# Side-chain swaps in an antibody Fv modelled against a NifU family protein

The target was a NifU family protein from a Deltaproteobacteria bacterium, possibly a single domain of the full protein. Such proteins are associated with iron–sulfur cluster assembly.

Target sequence: MSSSVRDGPDGINAQQASRPDPAQVRAALDRVRPGLLADGGNVELASICPDGTVRLSLQGECSRCPAVEMTVRRVIEPVLRALVPGITAIVIG

Starting Fv: VH: EVQLQESGPGLVKPSQSLSLTCTVTGYPISVFDTWNWLRQLPGNKLEWMGYINVVGITYYNPSLKRRISITRDTSKNQFFLQLNSVTTEDTATYYCARMSFSRYGTLDYWGQGTSVTVSS VL: DIQMTQTTSSLSASLGDRVTISCRASQDIRDLLNWYQQKPDGTVKLLIYYAKKLYSGVPSRFSGSGSGTDYSLTISNLDQDDIATYFCQQDYSDPATFGGGTKLEIK

Backbone model:
């Protein structure tokens, strides 16, 4: 049995099992990143809130236009929810 | 160049299941885009039916949700439509299509279409 | 579901003409509107996306305009190759929905 607990400014504790793992989120984003790069954009993890909200930063020409909302809903969100437990909401910003 | 081609029976009896295959060449279905089924009903009524994404997750038009299933075989670079409990109202030309994010999530490549008649 | 209406179902024009095909959404779709060309043999090609952006390889005599609920496709200098049915499609809300099409004939 092994466990690790870290204290730090971000306050993330391994015993908070319902919270999404940032490493898993980044790995899931890597699955969709090539398609975004081909369209001149990109995606990065901005933060994970204690309530399970995952905040994403989208880059590129259309990073704040309505098409972003459809990209998140159709591609990014399904992939994240399938690969990462604990997500309650996904927001841009 | 990306090419999609639909195949399957052109005639299906009512109450049976409609099964179609989309064969994709020139691009792997395992990368990044969504792989969609659409149909054109009589009167030029185009209807989006559903898609399967890069990790095998599906989303369906609510009007078809209890009857539709989309699956894939990445080793054959194919994805499939199954529509259960068909009626004559399901007579249509069926299309498979890629939704690409290089154009803001647009249906940029379509198959040639295959005609399916539901009749006894 | 967002309803897409193309009130003109058929349009007849001469070679070299300019035509405009209209499309109306039942609510604001914030320019998430695409135009497709369906040739008589059934093949479908994307022409315009995001209301006004020209898809790669599409001749510049095709253009899109409009905003909110009202959108248009303009085809300039009509060519025999433009005989087709033209569909608008909204991508703002699931499910994606299409207009009823406008059939263009060259006389």
């Amino acid at each position: 049995m092994s466990s690790s607990v870290r204290d730090g400014p971000d306050g993330i504790n391994a015993q908070q099992a319902s919270r999404p793992d940032p490493a898993q989120v980044r790995a899931a984003l890597d699955r969709v990143r090539p398609g975004l790069l081909a369209d001149g954009g990109n995606v990065e993890l901005a933060s994970i809130c204690p309530d399970g909200t995952v905040r994403l930063s989208l880059q590129g020409e259309c990073s704040r236009c309505p098409a972003v909302e459809m990209t998140v809903r159709r591609v990014i969100e399904p992939v994240l929810r399938a690969l990462v437990p604990g997500i309650t909401a996904i927001v841009i910003g | 160049e990306v090419q999609l081609q639909e195949s399957g029976p052109g005639l299906v009896k009512p109450s049976q299941s409609l099964s179609l295959t989309c064969t994709v060449t020139g691009y792997p279905i395992s990368v990044f885009d969504t792989w969609n089924w659409l149909r054109q009903l009589p009167g030029n009524k185009l209807e989006w039916m559903g898609y399967i994404n890069v990790v095998g997750i599906t989303y369906y038009n609510p009007s078809l949700k209890r009857r539709i299933s989309i699956t894939r075989d990445t080793s054959k670079n194919q994805f499939f439509l199954q529509l259960n409990s068909v009626t004559t109202e399901d007579t249509a030309t069926y299309y498979c299509a890629r939704m690409s994010f290089s154009r803001y999530g647009t249906l940029d490549y379509w198959g040639q279409g295959t005609s399916v008649t539901v009749s006894s | 579901d967002i309803q897409m209406t193309q009130t003109t179902s058929s349009l007849s024009a001469s070679l070299g003409d300019r035509v405009t095909i209209s499309c109306r959404a039942s609510q604001d779709i914030r320019d998430l509107l695409n135009w497709y060309q369906q040739k008589p043999d059934g093949t479908v090609k994307l022409l315009i996306y995001y209301a006004k952006k020209l898809y790669s390889g599409v001749p510049s005599r095709f253009s899109g305009s409009g905003s909110g609920t009202d959108y248009s496709l303009t085809i300039s200098n009509l060519d025999q190759d433009d005989i087709a049915t033209y569909f608008c499609q909204q991508d703002y809300s699931d499910p994606a929905t299409f207009g009823g099409g406008t059939k263009l004939e060259i006389k």

The starting Fv covered a largely helical site. It combined nonpolar target residues, including Pro34, Pro66, Ala67, Val75 and Val79, with the basic Arg31, Arg73 and Arg74. Numbering runs sequentially along each chain and follows no antibody scheme.

All structures and changes in binding came from computation, and none was measured. Each round altered the best design so far, called the parent sequence.

## Round 1: heavy-chain p.Tyr104Arg

Heavy-chain Tyr104, in CDR-H3, rested against target Cys62 and Ala67. Replacing it with arginine was predicted to leave the parent sequence the better binder, and the swap was dropped. No reliable pose emerged, although a flexible cation may be a poor substitute for a ring on this nonpolar patch.

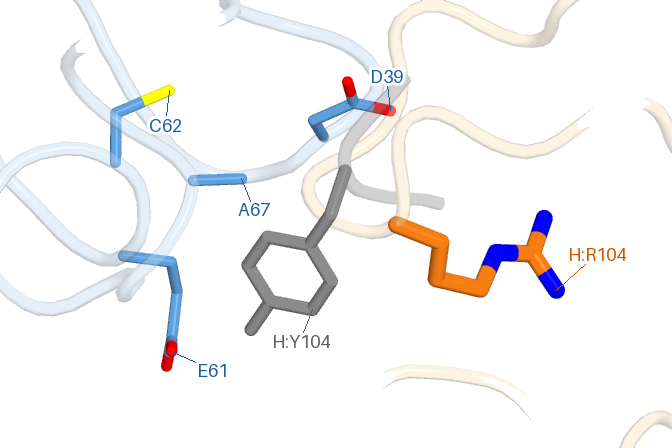
Heavy-chain p.Tyr104Arg is shown with target Asp39, Glu61, Cys62 and Ala67, with the old side chain in gray, the new in orange and target residues in blue. The close-ups each come from a single predicted structure, whose polar contacts are dashed; a bond that most other predictions lack is treated as absent in the text.

## Round 2: heavy-chain p.Asp33Lys

This swap reversed the charge of heavy-chain Asp33, a CDR-H1 residue with no persistent target contact. The computed outcome was essentially no change, so the parent sequence stayed. Lys33 formed a salt bridge with target Asp39, while heavy-chain Phe32 gained packing on target Leu36 and Val75, and heavy-chain Ser102 on Asp39. The contacts do not explain why these additions brought no benefit.

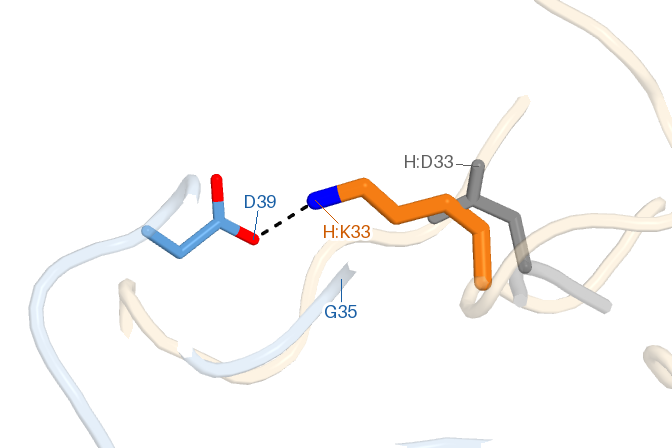
Heavy-chain p.Asp33Lys is shown with target Gly35 and Asp39.

## Round 3: heavy-chain p.Phe32Gly and p.Thr34His, light-chain p.Tyr92Trp

In CDR-H1, heavy-chain Phe32 lay against target Arg31, Pro34 and Gly35, and Thr34 grazed target Arg74 and Val75. Light-chain Tyr92, in CDR-L3, only brushed target Met70 and Arg73. The variant's affinity was estimated to be higher, and it became the parent sequence.

Gly32 kept only faint contact, but His34 packed against Arg74 and Val75, and Trp92 against Met70. Heavy-chain Val31 and Ser102 met target Pro34 and Asp39, respectively, and the heavy-chain Val54 backbone hydrogen-bonded to target Arg31. Larger rings may have filled gaps while glycine let CDR-H1 settle, but no swap could be credited alone.

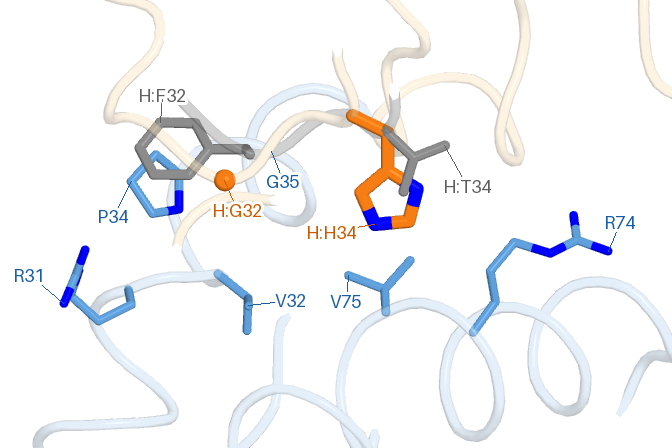
Heavy-chain p.Phe32Gly and p.Thr34His are shown with target Arg31, Val32, Pro34, Gly35, Arg74 and Val75.

## Round 4: heavy-chain p.Gly32Gln, p.Val54Glu and p.Ser102Arg

Heavy-chain Gly32 skimmed target Arg31, Val32 and Val75. Val54, in CDR-H2, bonded through its backbone to Arg31, and Ser102, in CDR-H3, leaned on target Asp39. The variant's modelled hold was far weaker, and it was discarded without yielding a dependable pose. Glutamate and arginine offered charges complementary to Arg31 and Asp39, but every swap added length, which may have crowded the interface.

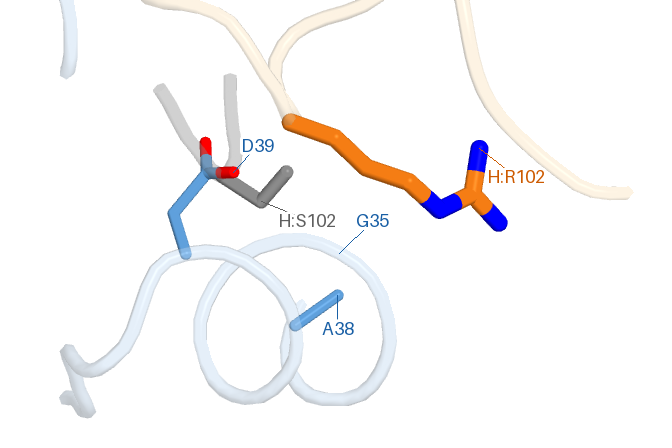
Heavy-chain p.Ser102Arg is shown with target Gly35, Ala38 and Asp39.

## Round 5: heavy-chain p.Gly32Asp and p.His34Asp

Aspartate replaced both the lightly touching heavy-chain Gly32 and His34, which packed against target Arg74 and Val75. The parent sequence was predicted to remain much the better binder and was retained. The variant could not be placed with confidence. Despite the nearby arginines, burying carboxylates beside target Val32 and Val75 was plausibly costly.

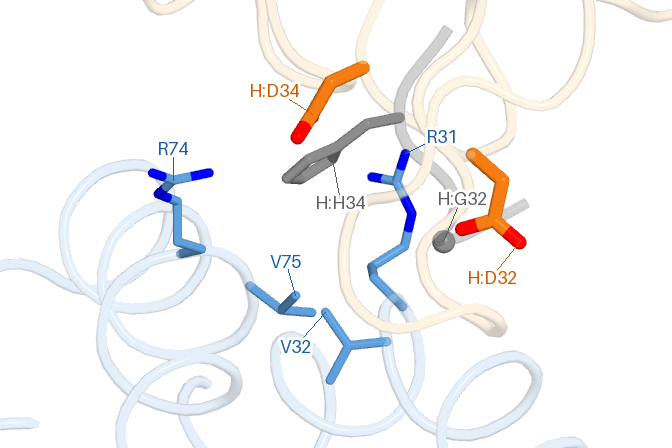
Heavy-chain p.His34Asp and p.Gly32Asp are shown with target Arg31, Val32, Arg74 and Val75.

## Round 6: heavy-chain p.Val31Ser, light-chain p.Asp91Thr

Heavy-chain Val31, in CDR-H1, sat against target Pro34. Light-chain Asp91, in CDR-L3, held target Arg74 by a salt bridge and a backbone hydrogen bond. The predicted outcome was an improvement, and both swaps were carried forward.

Ser31 made no lasting contact, Thr91 kept only the backbone bond, and heavy-chain His34 left Arg74. However, the light-chain Trp92 backbone gained hydrogen bonds to target Arg73 and Arg74. A better-seated CDR-L3 may have outweighed the lost salt bridge, although the swaps were not separated.

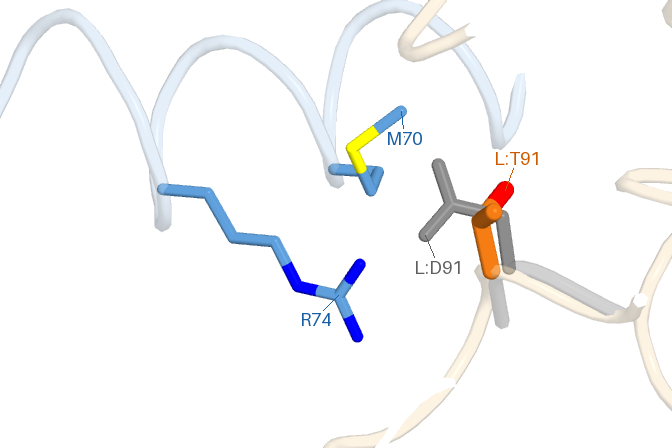
Light-chain p.Asp91Thr is shown with target Met70 and Arg74.

## Round 7: heavy-chain p.Val54Phe

Heavy-chain Val54 now packed against target Arg31 and Val79. With phenylalanine there, estimated affinity was lower, and valine was kept. The ring met the same residues. Heavy-chain His34 gained a hydrogen bond to the target Arg74 backbone and heavy-chain Ile57 reached target Ala82, but light-chain Trp92 lost its bond to Arg74. The extra bulk perhaps shifted the Fv.

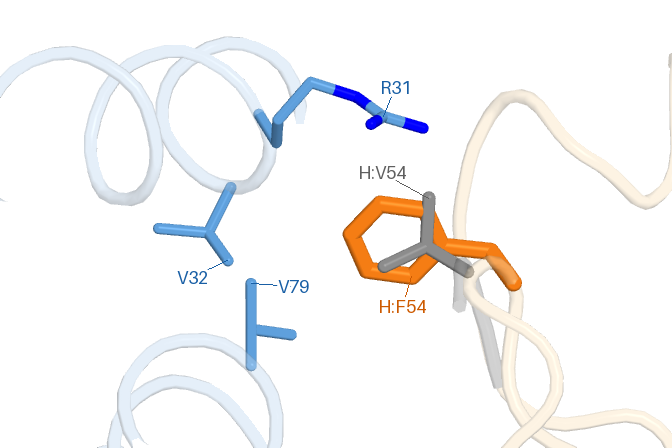
Heavy-chain p.Val54Phe is shown with target Arg31, Val32 and Val79.

## Round 8: light-chain p.Thr91Asn

Light-chain Thr91, bonded through its backbone to target Arg74, became asparagine. The modelled hold was about the same, so threonine stayed. Asn91 preserved the backbone bond and added hydrogen bonding through its side chain, which may only have repaid the cost of shedding water.

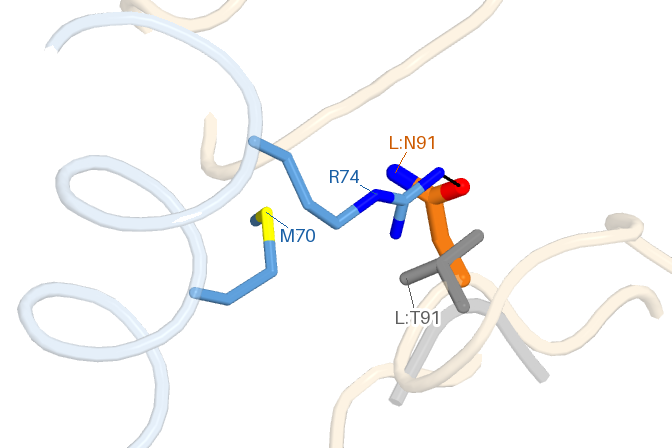
Light-chain p.Thr91Asn is shown with target Met70 and Arg74.

## Round 9: heavy-chain p.Gly32Pro and p.Gly105Asp

Heavy-chain Gly32 grazed target Arg31, Val32 and Val75, while Gly105, in CDR-H3, grazed target Met70. The parent sequence was expected to outperform this variant by a wide margin and was kept. Yet Pro32 packed against Val32, Asp105 formed a salt bridge with target Arg74, and heavy-chain His34 returned to Arg74. These contacts do not explain the loss, but either loop may have needed glycine's backbone freedom.

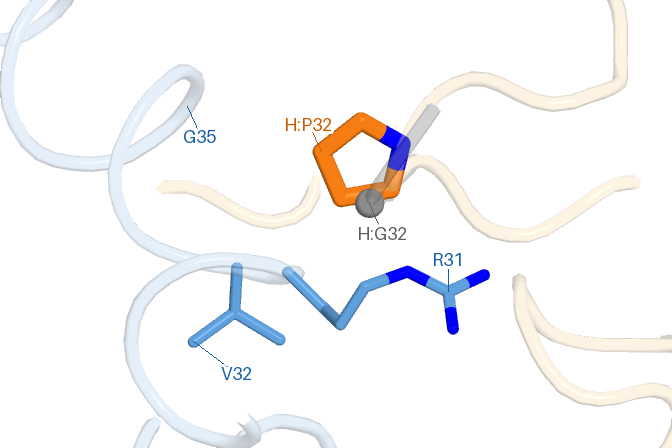
Heavy-chain p.Gly32Pro is shown with target Arg31, Val32 and Gly35.

## Round 10: heavy-chain p.Tyr51Thr

Heavy-chain Tyr51, in CDR-H2, only just reached target Arg74 in this parent sequence. The computed outcome of shortening it to threonine was a loss, and tyrosine was retained. Thr51 had no steady contact, though heavy-chain Tyr59 now lay against target Pro78. The ring may have supported neighboring loops more than its slight target contact suggested.

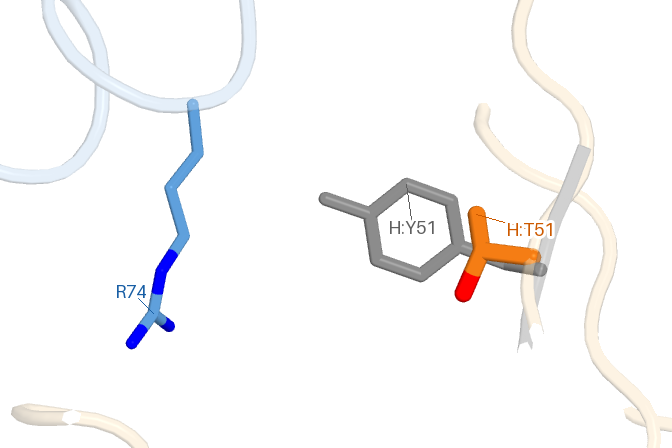
Heavy-chain p.Tyr51Thr is shown with target Arg74.

## Round 11: heavy-chain p.Gly32Leu, light-chain p.Ser93His

Heavy-chain Gly32 lay close to target Arg31, Val32 and Val75, and light-chain Ser93, in CDR-L3, brushed target Arg74. The variant's estimated affinity was far lower, so neither swap was kept.

Leu32 packed against Arg31 and Val32, while His93 remained marginal. Heavy-chain Val55 and Ser102 reached target Ala82 and Gly35, respectively, but light-chain Trp92 lost its backbone bond to Arg74. Either larger side chain could have displaced its loop.

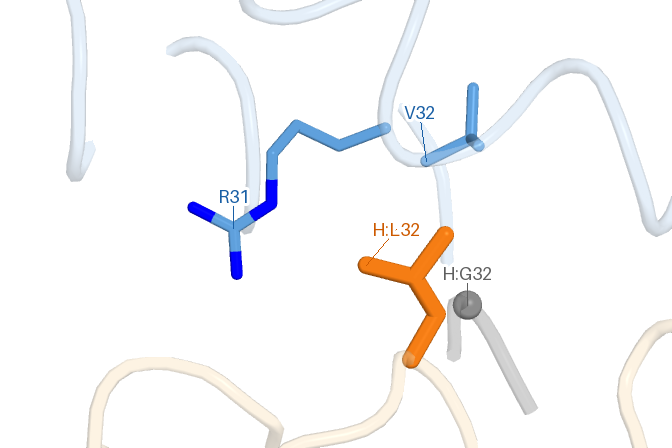
Heavy-chain p.Gly32Leu is shown with target Arg31 and Val32.

## Round 12: light-chain p.Leu32Met

Light-chain Leu32, in CDR-L1, covered target Pro66, Ala67 and Met70. With methionine, the predicted hold was essentially unchanged, and leucine stayed. Met32 kept Ala67 and Met70 but lost Pro66, and light-chain Trp92 lost its bond to target Arg73. The patch apparently accepted either nonpolar side chain.

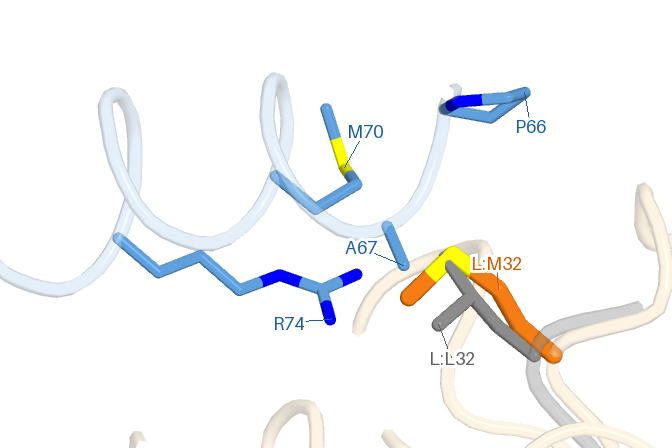
Light-chain p.Leu32Met is shown with target Pro66, Ala67, Met70 and Arg74.

## Round 13: heavy-chain p.Tyr59Lys

Heavy-chain Tyr59, in CDR-H2, had no consistent target contact. The lysine variant was predicted to roughly match the parent sequence and was not adopted. Lys59 also stayed clear of the target, as would suit a peripheral position.

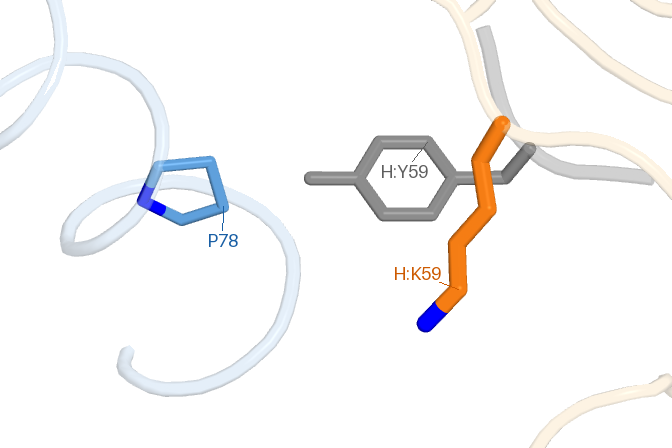
Heavy-chain p.Tyr59Lys is shown with target Pro78.

## Round 14: light-chain p.Ser93Trp and p.Asp94Lys

In CDR-L3, light-chain Ser93 brushed target Arg74, and Asp94 formed a salt bridge with it. The computed outcome was a large loss, and the parent sequence stood. No trustworthy pose was obtained. Lysine would bring positive charge toward target Arg73 and Arg74, and tryptophan might crowd them, so either could have been responsible.

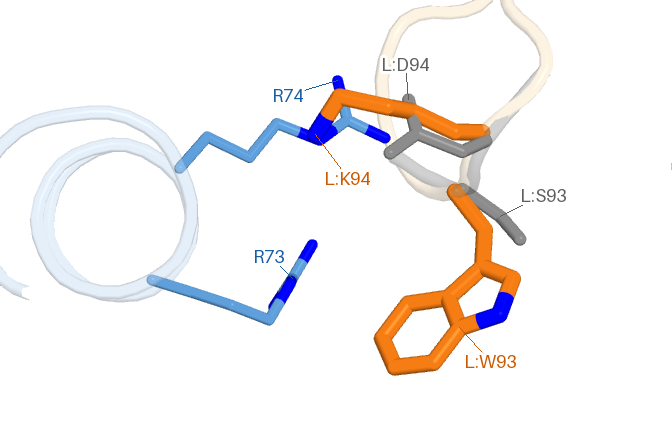
Light-chain p.Ser93Trp and p.Asp94Lys, laid onto the parent sequence's pose, are shown with target Arg73 and Arg74.

## Round 15: heavy-chain p.Asp33Lys

Heavy-chain Asp33, still without a steady contact, was again changed to lysine, now alongside the swaps from rounds 3 and 6. Estimated affinity was far higher, and the variant became the parent sequence.

Lys33 formed a salt bridge with target Asp39, packed against target Gly35 and hydrogen-bonded to its backbone. The heavy-chain Phe101 backbone bonded to Asp39, and heavy-chain Ser102 to the target Leu36 backbone. Against this, heavy-chain Asp108 came close to the like-charged Asp39 and heavy-chain Val55 left target Leu83. Light-chain Leu32 and Thr91 lost their contacts with target Met70 and Arg74, respectively.

The same salt bridge had brought no gain in round 2, so the benefit probably depended on the intervening swaps. Removing the neighboring heavy-chain Phe32 may have let lysine reach Gly35, though this was not tested alone.

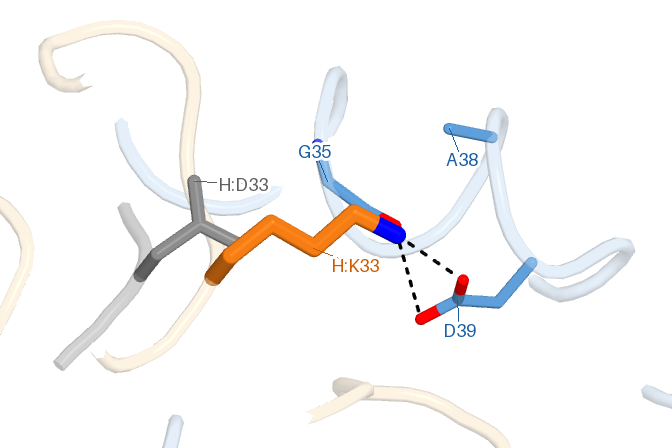
Heavy-chain p.Asp33Lys is shown with target Gly35, Ala38 and Asp39.

## Round 16: heavy-chain p.Ile57Phe and p.Phe101Ile

Heavy-chain Ile57, in CDR-H2, skimmed target Pro78 and Ala82. Phe101, in CDR-H3, packed against target Val32, Gly35, Leu36 and Val75, with backbone bonds to target Asp39 and Thr71. The variant's modelled hold was about equal, and the parent sequence was kept.

Phe57 settled on Ala82, and Ile101 reproduced the contacts of Phe101. Heavy-chain Ser102 exchanged its bond to Leu36 for one to Thr71, and heavy-chain Tyr104 left Val75. Nonpolar bulk seemed sufficient at position 101, although the swaps could have offset each other.

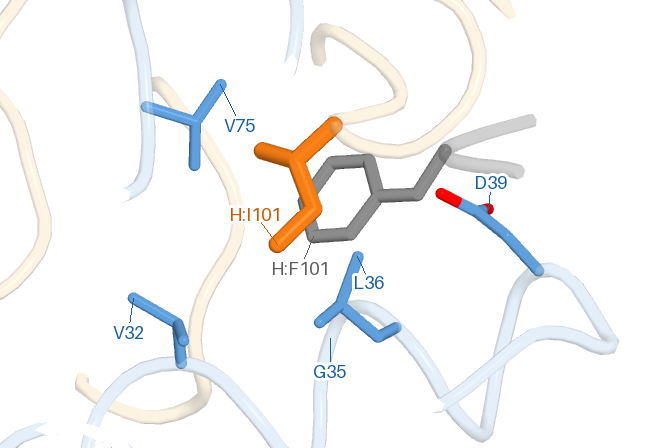
Heavy-chain p.Phe101Ile is shown with target Val32, Gly35, Leu36, Asp39 and Val75.

## The resulting design

The best design came from round 15 and was predicted to bind far better than the starting Fv, with a confidently modelled interface. It carried heavy-chain p.Val31Ser, p.Phe32Gly, p.Asp33Lys and p.Thr34His, and light-chain p.Asp91Thr and p.Tyr92Trp.

Final Fv: VH: EVQLQESGPGLVKPSQSLSLTCTVTGYPISSGKHWNWLRQLPGNKLEWMGYINVVGITYYNPSLKRRISITRDTSKNQFFLQLNSVTTEDTATYYCARMSFSRYGTLDYWGQGTSVTVSS VL: DIQMTQTTSSLSASLGDRVTISCRASQDIRDLLNWYQQKPDGTVKLLIYYAKKLYSGVPSRFSGSGSGTDYSLTISNLDQDDIATYFCQQTWSDPATFGGGTKLEIK

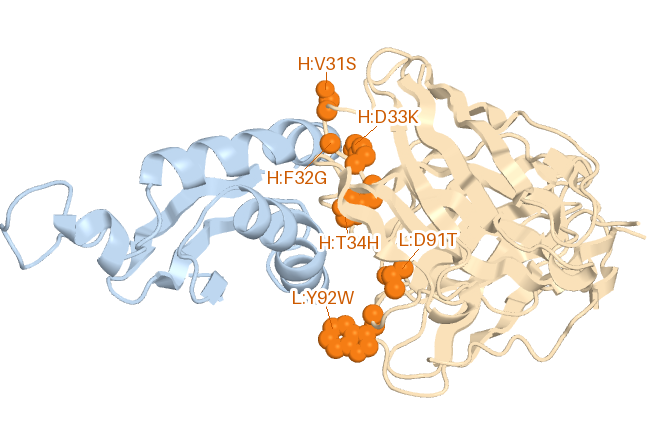
The final complex is shown with the target in pale blue, the Fv in pale orange and side chains differing from the start as orange spheres.

## What the target asked of a binder

The predictions favored cations and hydrogen-bond donors around target Asp39. Heavy-chain Lys33 supplied both, given suitable neighbors, and heavy-chain Ser100, Ser102 and Arg103 joined it, with Arg103 also pairing with target Glu61. An acid, light-chain Asp94, suited target Arg74, whereas a neutral polar residue sufficed at light-chain 91.

Nonpolar packing carried much of the remaining modelled interface. Heavy-chain 101 suited a large hydrophobic side chain against target Val32, Leu36 and Val75. Rings at heavy-chain 34 and 104 and light-chain 92 covered the surface around target Met70 and Val75, while leucine or methionine at light-chain 32 met target Ala67.

The predictions disfavored arginine at heavy-chain 104, phenylalanine at heavy-chain 54 and threonine in place of heavy-chain Tyr51. Combinations that enlarged light-chain Ser93, reversed the charge of light-chain Asp94 or replaced heavy-chain Gly32 all fared much worse, although none isolated a single cause. Overall, the models favored a compact, flexible CDR-H1 and charges supported by nearby packing, since a new salt bridge did not by itself ensure a predicted gain.